Scientist: The binder covers a stretch of β-strands and neighbouring loops on a bacterial VOC family protein, a surface mixing aromatic, aliphatic and polar side chains.

The target is MATGDFCHIQFSSTDLDKTKTFFTEIFGWTFQDIPGFETYGMFQTPNRLGGGVDVSDRADPPSDQGPILHIEVDDIDATLAKVNEMGGKTVSPKMKISDEFGYAALFLDNVGNRFGLWSA

The starting nanobody, numbered sequentially rather than by an antibody scheme, is EVQLVESGGGLVQPGGSLRLSCAASGYTEGIYFMGWYRQAPGKGREFVAAIIGFAVILYADSVKGRFTISRDNSKNTVYLQMNSLRAEDTAVYYCAALAQDDGSLDYWGQGTQVTVSS

Folding the sequences together gives this model.
């Protein structure tokens, strides 16, 4: 990790198992449980960025406010369909940025966190 | 082929302190999770403390305020400073790790005995 890069991404959930299933099936994230510590789940994204999901009483609630993490996908429309099937919600449908910069969308995960999608 | 070696256990009176160390070797990339578990006689292993991603620190409620986990920046060594020890802290303490390159929490040390007795 270079100085100034992200080294850990953390967000909140109200149901760890729902979050694990959502991000594993739609985005191929890998989750690991911490034996004996059930209020936090660790994950890695396909490019090996590490993160965590906090479901403890002290965690902030899931949020559609603040910074937006964008996830690269091959097919935004197919991804949004899976998001909707799995209890999430399309916030902004696929929109062309430009011929050069590709496409974007916004969604809520199945507990109400807002994320972005990007594709070429 | 991650190897974990604990040290620092011993016999101590109630209210006393001990510092445990866990040194990791045999890895190809950095170690993302390092933590401590303990096992009292006749009980299962219970979570004590962990460091995730070098910055996220988790404690079991039973040790908060008394135990402090820390990590050596230049080495994959993790420490557990145990203060205000109680008889119920008596256990074998195990180090555990998750190497970033294989995603498994199956790496455990051999354990170090901590005994809190008057």
């Amino acid at each position: 990790m270079a100085t100034g890069d992200f080294c850990h991404i953390q967000f909140s959930s109200t149901d760890l198992d729902k979050t694990k299933t959502f991000f594993t099936e739609i985005f191929g994230w890998t989750f690991q449980d911490i034996p004996g510590f059930e209020t936090y789940g660790m994950f890695q994204t396909p490019n090996r960025l590490g993160g965590g999901v906090d479901v403890s009483d002290r965690a902030d609630p899931p949020s559609d406010q603040g910074p937006i993490l964008h996830i690269e996908v091959d097919d935004i429309d197919a991804t949004l369909a899976k998001v909707n099937e799995m209890g999430g919600k399309t916030v902004s449908p696929k929109m062309k940025i430009s011929d050069e910069f590709g496409y974007a969308a916004l969604f809520l995960d199945n507990v109400g966190n807002r994320f972005g999608l990007w594709s070429a | 082929e991650v190897q974990l070696v604990e040290s620092g256990g011993g016999l101590v009176q109630p209210g006393g302190s001990l510092r445990l160390s866990c040194a990791a070797s045999g890895y190809t990339e950095g170690i993302y999770f390092m933590g401590w578990y303990r096992q009292a006689p006749g009980k299962g292993r219970e979570f004590v403390a962990a460091i995730i991603g070098f910055a996220v620190i988790l404690y079991a409620d039973s040790v908060k305020g008394r135990f402090t986990i820390s990590r050596d920046n230049s080495k994959n060594t993790v420490y557990l400073q145990m203060n205000s020890l109680r008889a119920e802290d008596t256990a074998v303490y195990y180090c555990a790790a998750l190497a970033q390159d294989d995603g498994s929490l199956d790496y455990w040390g051999q354990g170090t005995q901590v005994t809190v007795s008057s």

Colleague: All structures and binding effects here come from computer prediction, not laboratory measurement. Each variant is compared with the reference, the best design so far. Edited residues belong to the binder, and the partners they touch belong to the target.

Scientist: Start with Q100->E/G103->Y/L105->I in CDR3. Q100's backbone hydrogen-bonds to the target's R48, G103 grazes Q32, and L105 has no steady partner.

Colleague: Predicted affinity holds level, so the reference stays. E100's backbone bonds to Q44 and R48, Y103 lies against T30, F43 and Q44, and I105 brushes the surface. More contact brings no evident benefit.

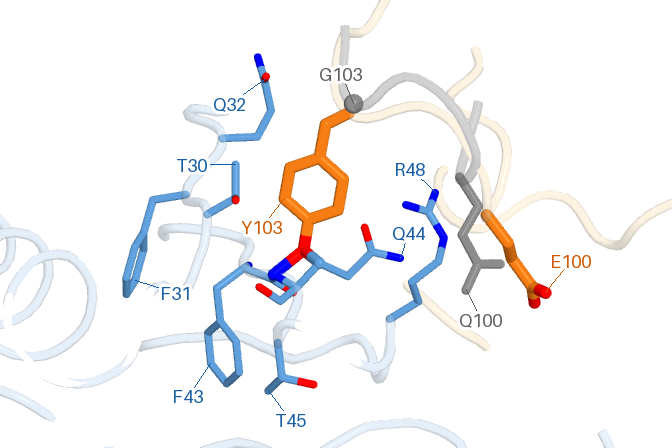
G103->Y and Q100->E near the target's F43, Q44 and R48, with old side chains gray, new ones orange and target residues blue. In every panel, a dashed line is a polar contact in that particular model; the text counts only contacts that most of the models share.

Scientist: What about G30->S/F33->Y in CDR1? G30 has no regular contact, while F33 rests on the target's I34 and M42.

Colleague: Computed binding goes down, and the binder has no reliable placement. A hydroxyl may suit that greasy patch poorly, though S30 could also be responsible.

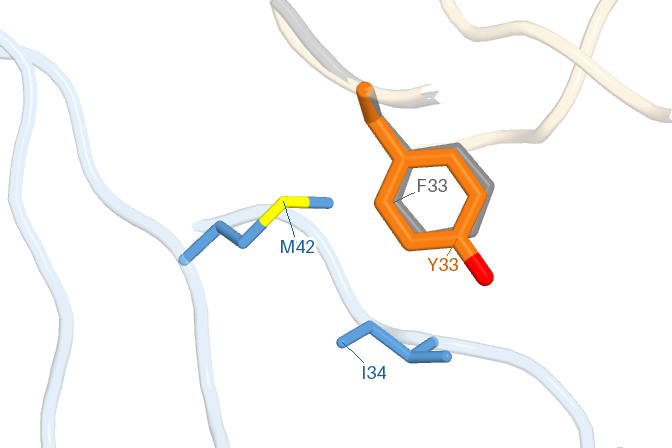
F33->Y beside the target's I34 and M42.

Scientist: And D101->Y/S104->L in CDR3? D101's backbone bonds to the target's R48, and S104 skims Q32.

Colleague: It scores about the same. Y101 leans on M42, F43 and Q44, and L104 still skims Q32, but the binder's Q100 loses its bond to R48. The changes may offset each other.

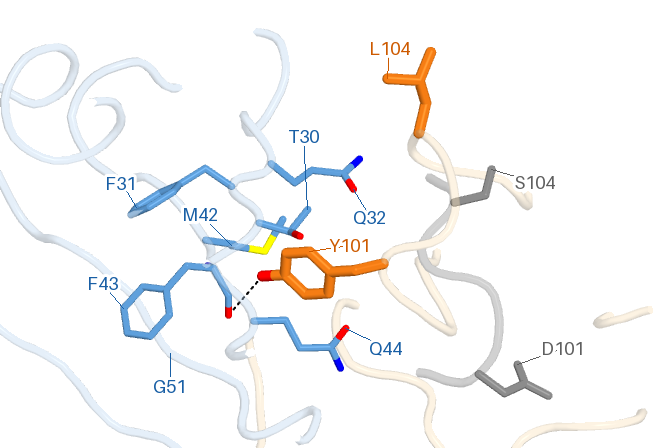
D101->Y and S104->L near the target's Q32, F43 and Q44, with the old binder overlaid on the new pose.

Scientist: In CDR2, I52 sits on the target's Y40 and M42, and V56 on H8 and Y40. What does I52->K/V56->I do?

Colleague: Predicted affinity falls sharply, with no dependable pose. Burying lysine's charge against nonpolar side chains seems a likelier cause than the modest enlargement at 56.

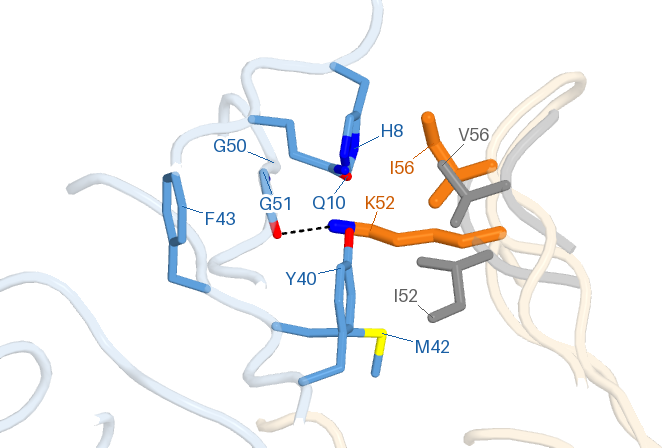
I52->K and V56->I near the target's H8, Y40 and M42.

Scientist: Then I52->L/L58->Q/S104->D? Besides I52's packing and S104's light touch, this involves L58, which lies against the target's F37 and Y40.

Colleague: That is a large predicted loss, and the docking becomes uncertain. Polar glutamine probably serves those two rings poorly, but the three edits can't be separated.

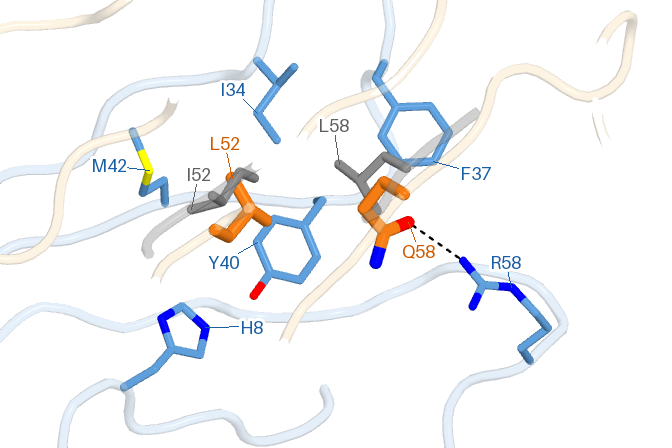
I52->L and L58->Q near the target's F37, Y40 and M42.

Scientist: How about Y59->V/D101->N? Y59 in CDR2 only brushes the target's F37, and D101 has its backbone bond to R48.

Colleague: Computed binding is essentially unchanged. V59 still brushes F37, and N101 has no steady partner. The binder's Q100 releases R48, while its Y32 gains a bond to the target's C7 backbone. The backbone bonds to R48 look dispensable.

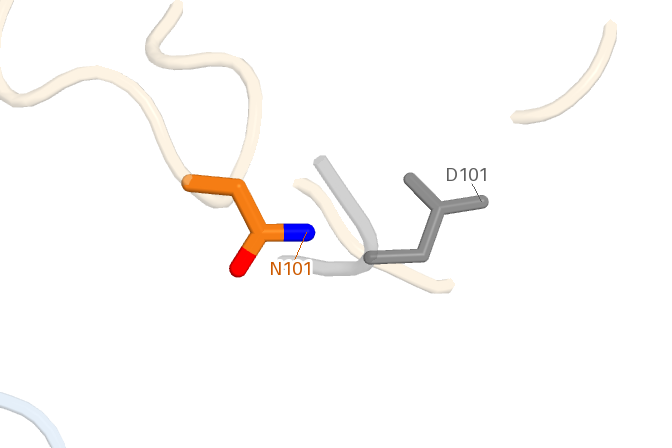
D101->N, with the old binder overlaid on the new pose.

Scientist: Consider Y32->Q/D101->N. Alongside that same edit at 101, it replaces a CDR1 tyrosine that packs against the target's H8 and G50 and hydrogen-bonds to H8 and the G51 backbone.

Colleague: It scores level with the reference. The new glutamine keeps the G51 bond and touches M42, N101 grazes T30, and the binder's F54 reaches M1. Apparently position 32 can manage without a ring.

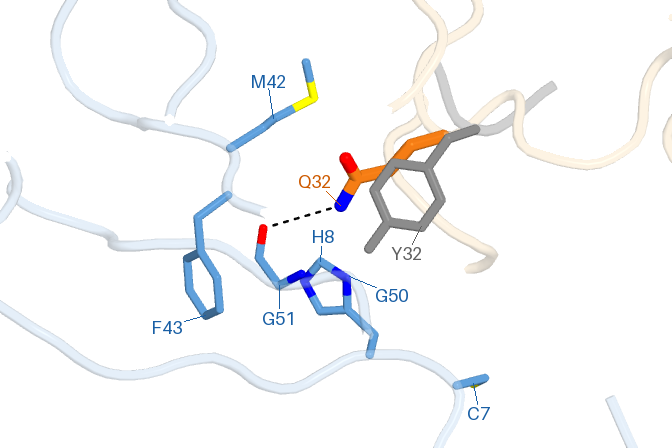
Y32->Q near the target's H8, M42 and G51.

Scientist: What of Y32->G/I52->L/D101->S? The old residues meet the target around H8, at Y40 and M42, and at R48, respectively.

Colleague: Predicted affinity falls. L52 still covers Y40 and M42 and adds H8, and S101 bonds to Q44, but G32 holds nothing steadily. Losing that side chain is a plausible cause.

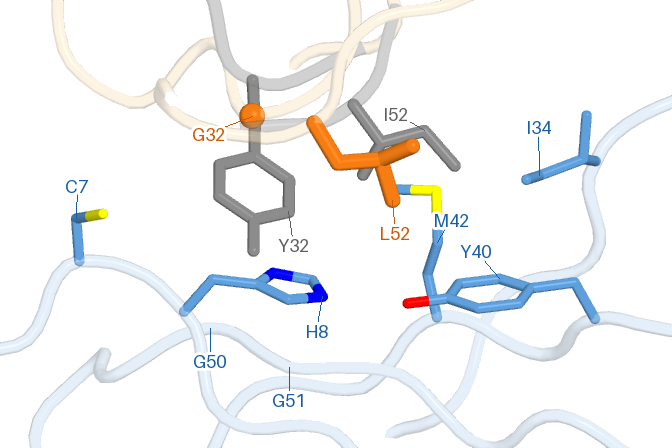
I52->L and Y32->G near the target's H8, Y40 and M42.

Scientist: And Y32->Q/I52->R/D101->Q, changing the same three contacts?

Colleague: It scores far below the reference, with no trustworthy pose. Glutamine at 32 is tolerated in another variant, so suspicion falls on arginine, another charge facing the target's Y40 and M42.

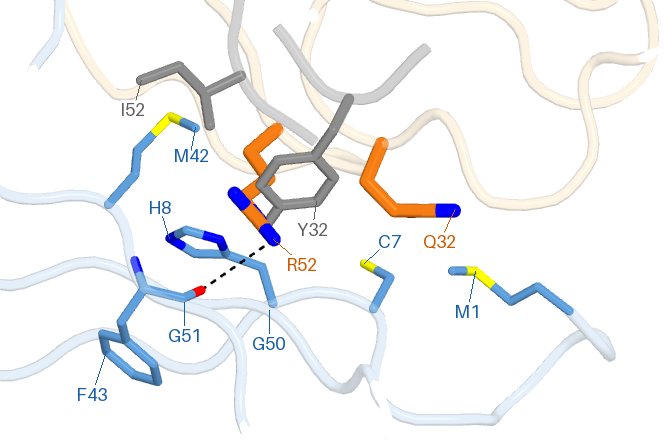
I52->R and Y32->Q near the target's H8, M42 and G51.

Scientist: Back in CDR1, E29 grazes the target's R48, and F33 covers I34 and M42. How does E29->W/F33->V fare?

Colleague: It gives a predicted loss and an unsettled placement. Valine may be too short to cover that patch, although bulky W29 could contribute.

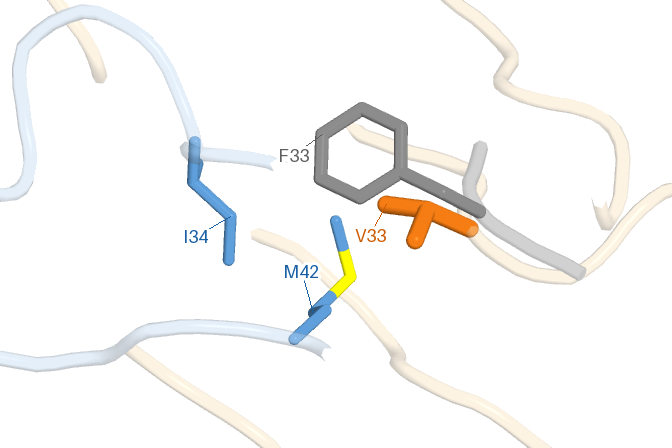
F33->V beside the target's I34 and M42.

Scientist: Take L58->W/D101->E/L105->M. L58 meets the target's F37 and Y40, D101 bonds to R48, and L105 has no steady contact.

Colleague: Computed binding goes down steeply, and no convincing complex emerges. Position 101 accepts varied residues, so tryptophan crowding the two rings is my main suspect.

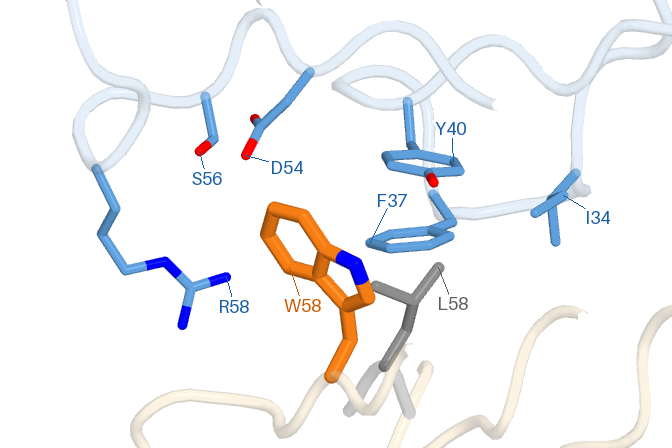
L58->W near the target's F37 and Y40.

Scientist: What about I52->V/L98->M? I52 lies on the target's Y40 and M42, and L98, in CDR3, on Q32 and M42.

Colleague: Predicted affinity rises, and this becomes the reference. Both new residues keep the same partners, while the binder's Q100 loses its backbone bond to R48. Smaller valine and flexible methionine may fit better around M42, but the contacts don't explain the gain.

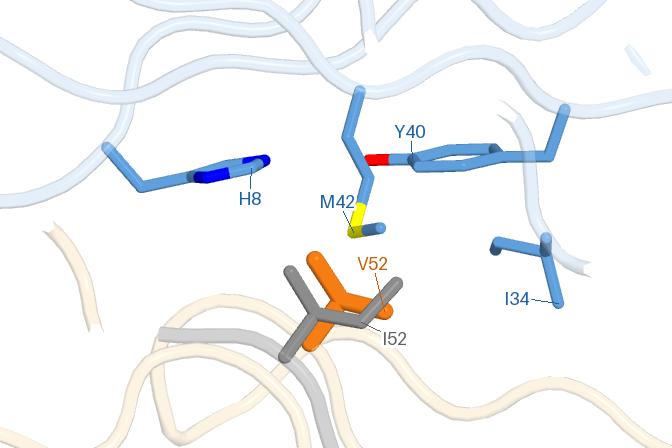
I52->V beside the target's Y40 and M42.

Scientist: Next is G53->D/A55->V/G103->P. Neither CDR2 residue has a steady partner, and G103 skims the target's Q32.

Colleague: There is no clear predicted change, so the edits are dropped. D53 hydrogen-bonds to H8, V55 packs against it, and P103 still skims Q32. However, the binder's Y32 loses its bonds to H8 and G51, suggesting competition for that spot.

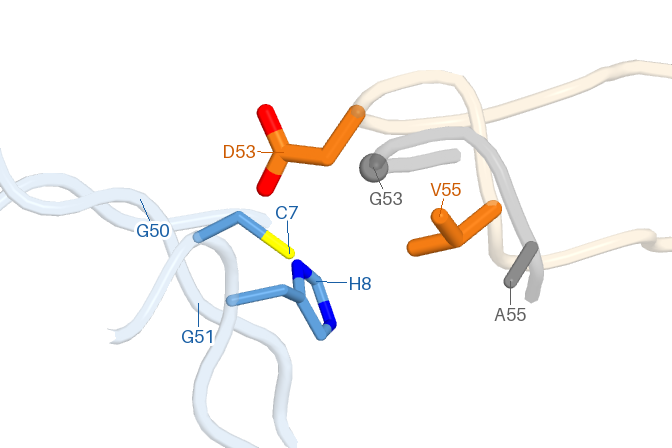
G53->D and A55->V near the target's C7 and H8.

Scientist: And Q100->N/D101->T? In this reference, Q100 bonds to the target's Q44 and the R48 backbone, and D101 forms a salt bridge with R48.

Colleague: The score hardly moves. N100 has no steady contact, T101 rests on Q44, and the binder's V52 slips off Y40. Even the salt bridge seems optional.

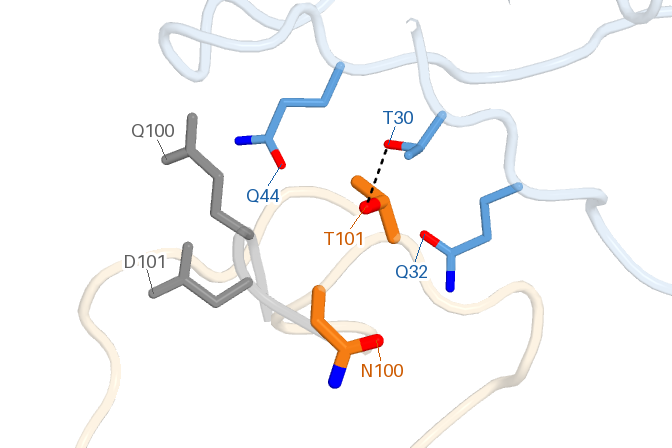
D101->T and Q100->N near the target's Q32 and Q44, with the old binder overlaid on the new pose.

Scientist: How about F33->W/V52->D/L105->S? F33 covers the target's I34 and M42, V52 covers Y40 and M42, and L105 now touches P35.

Colleague: The predicted loss is large, and the pose is unreliable. Three nonpolar contacts change together. A buried aspartate probably costs heavily, and tryptophan may not fit.

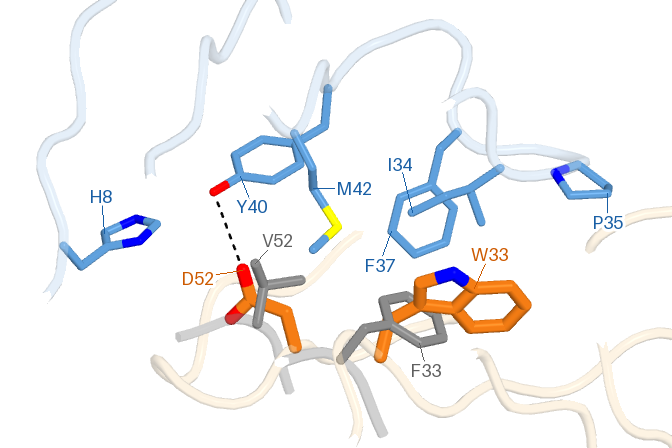
F33->W and V52->D near the target's I34, Y40 and M42.

Scientist: Then Y32->G/L58->E? Y32 holds the target's H8, G50 and G51, while L58 lies on F37 and Y40.

Colleague: Predicted affinity falls a long way, leaving no credible placement. Glycine removes a contacting side chain and glutamate puts charge against aromatic rings, so both may hurt.

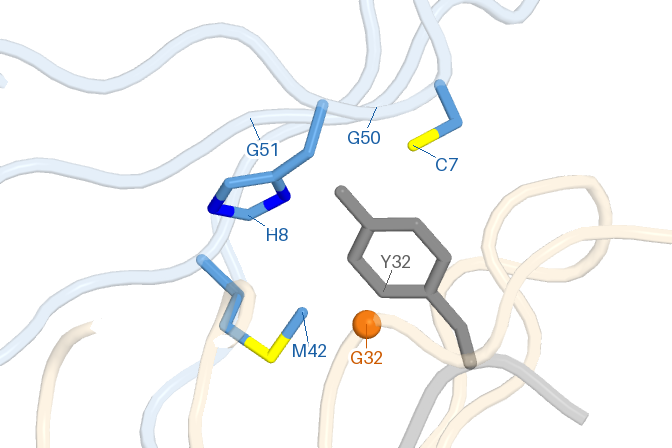
Y32->G near the target's H8, G50 and G51.

Scientist: What happens with Y32->N/G53->D/A55->V? Y32 has those same partners, and G53 and A55 have none that persist.

Colleague: It scores above the reference and replaces it. D53 and V55 engage H8, while N32 bonds to the target's Q32 and touches M42. The backbones of the binder's A99 and D102 also bond to that glutamine. The CDR2 pair gives no predicted gain alongside Y32 and P103, so a smaller residue at 32 may make room for it.

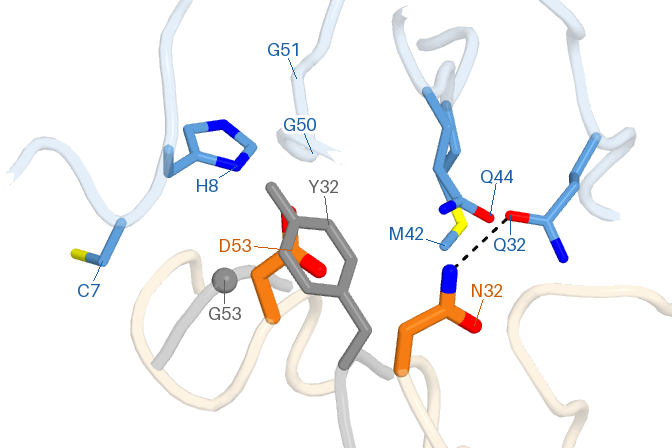
Y32->N and G53->D near the target's H8, Q32 and M42.

Scientist: And E29->D/A99->D/D106->V? A99's backbone bonds to the target's Q32, while E29 and D106, in CDR3, lack steady partners.

Colleague: Computed binding goes up, making this the reference. D99 keeps the backbone bond, D29 stays unengaged, and V106 packs against P35. CDR3 shifts its bonds, with G103 now meeting the target's Q32 and S104 the D33 backbone, while M98 leaves M42. The nonpolar contact on proline may help, though no edit is isolated.

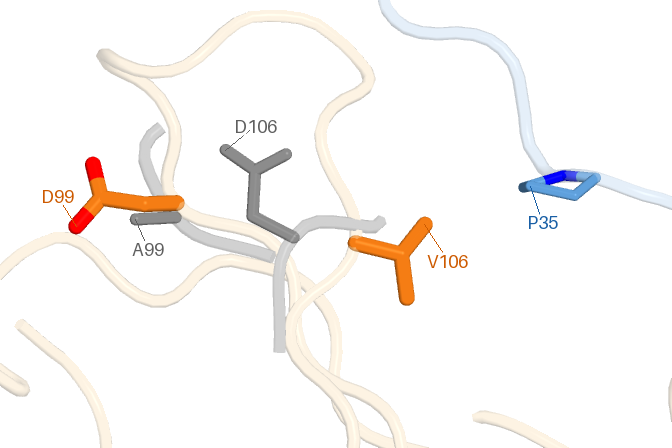
A99->D and D106->V with the target's P35.

Scientist: Which design comes out best overall?

Colleague: That one, carrying Y32->N/I52->V/G53->D/A55->V/L98->M plus E29->D/A99->D/D106->V. It scores far above the start, with a confidently modelled interface.

Its sequence is EVQLVESGGGLVQPGGSLRLSCAASGYTDGINFMGWYRQAPGKGREFVAAIVDFVVILYADSVKGRFTISRDNSKNTVYLQMNSLRAEDTAVYYCAAMDQDDGSLVYWGQGTQVTVSS

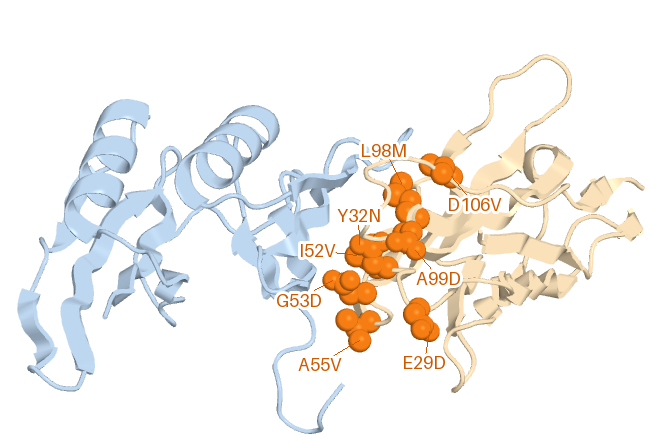
The final complex, with the target pale blue, the binder pale orange and side chains differing from the start as orange spheres.

Scientist: So what does this target want from a binder?

Colleague: The predictions favor a snug nonpolar centre: the binder's F33 on the target's I34 and M42, valine at 52 on Y40 and M42, and L58 on F37 and Y40. The unedited framework residues Y37 and F47 cover the target's loop from I34 to F37.

Around that centre, they favor a compact polar residue at binder position 32, together with aspartate at 53 and valine at 55 against the target's H8. In the best design, CDR3 hydrogen-bonds to the target's Q32 and D33 and sets a valine on P35, while binder positions 100 and 101 appear forgiving.

Judging from combined edits, the things to avoid are charge at 52, polar or bulky replacements at 58, glycine at 32, and exchanging F33 for tyrosine, valine or tryptophan.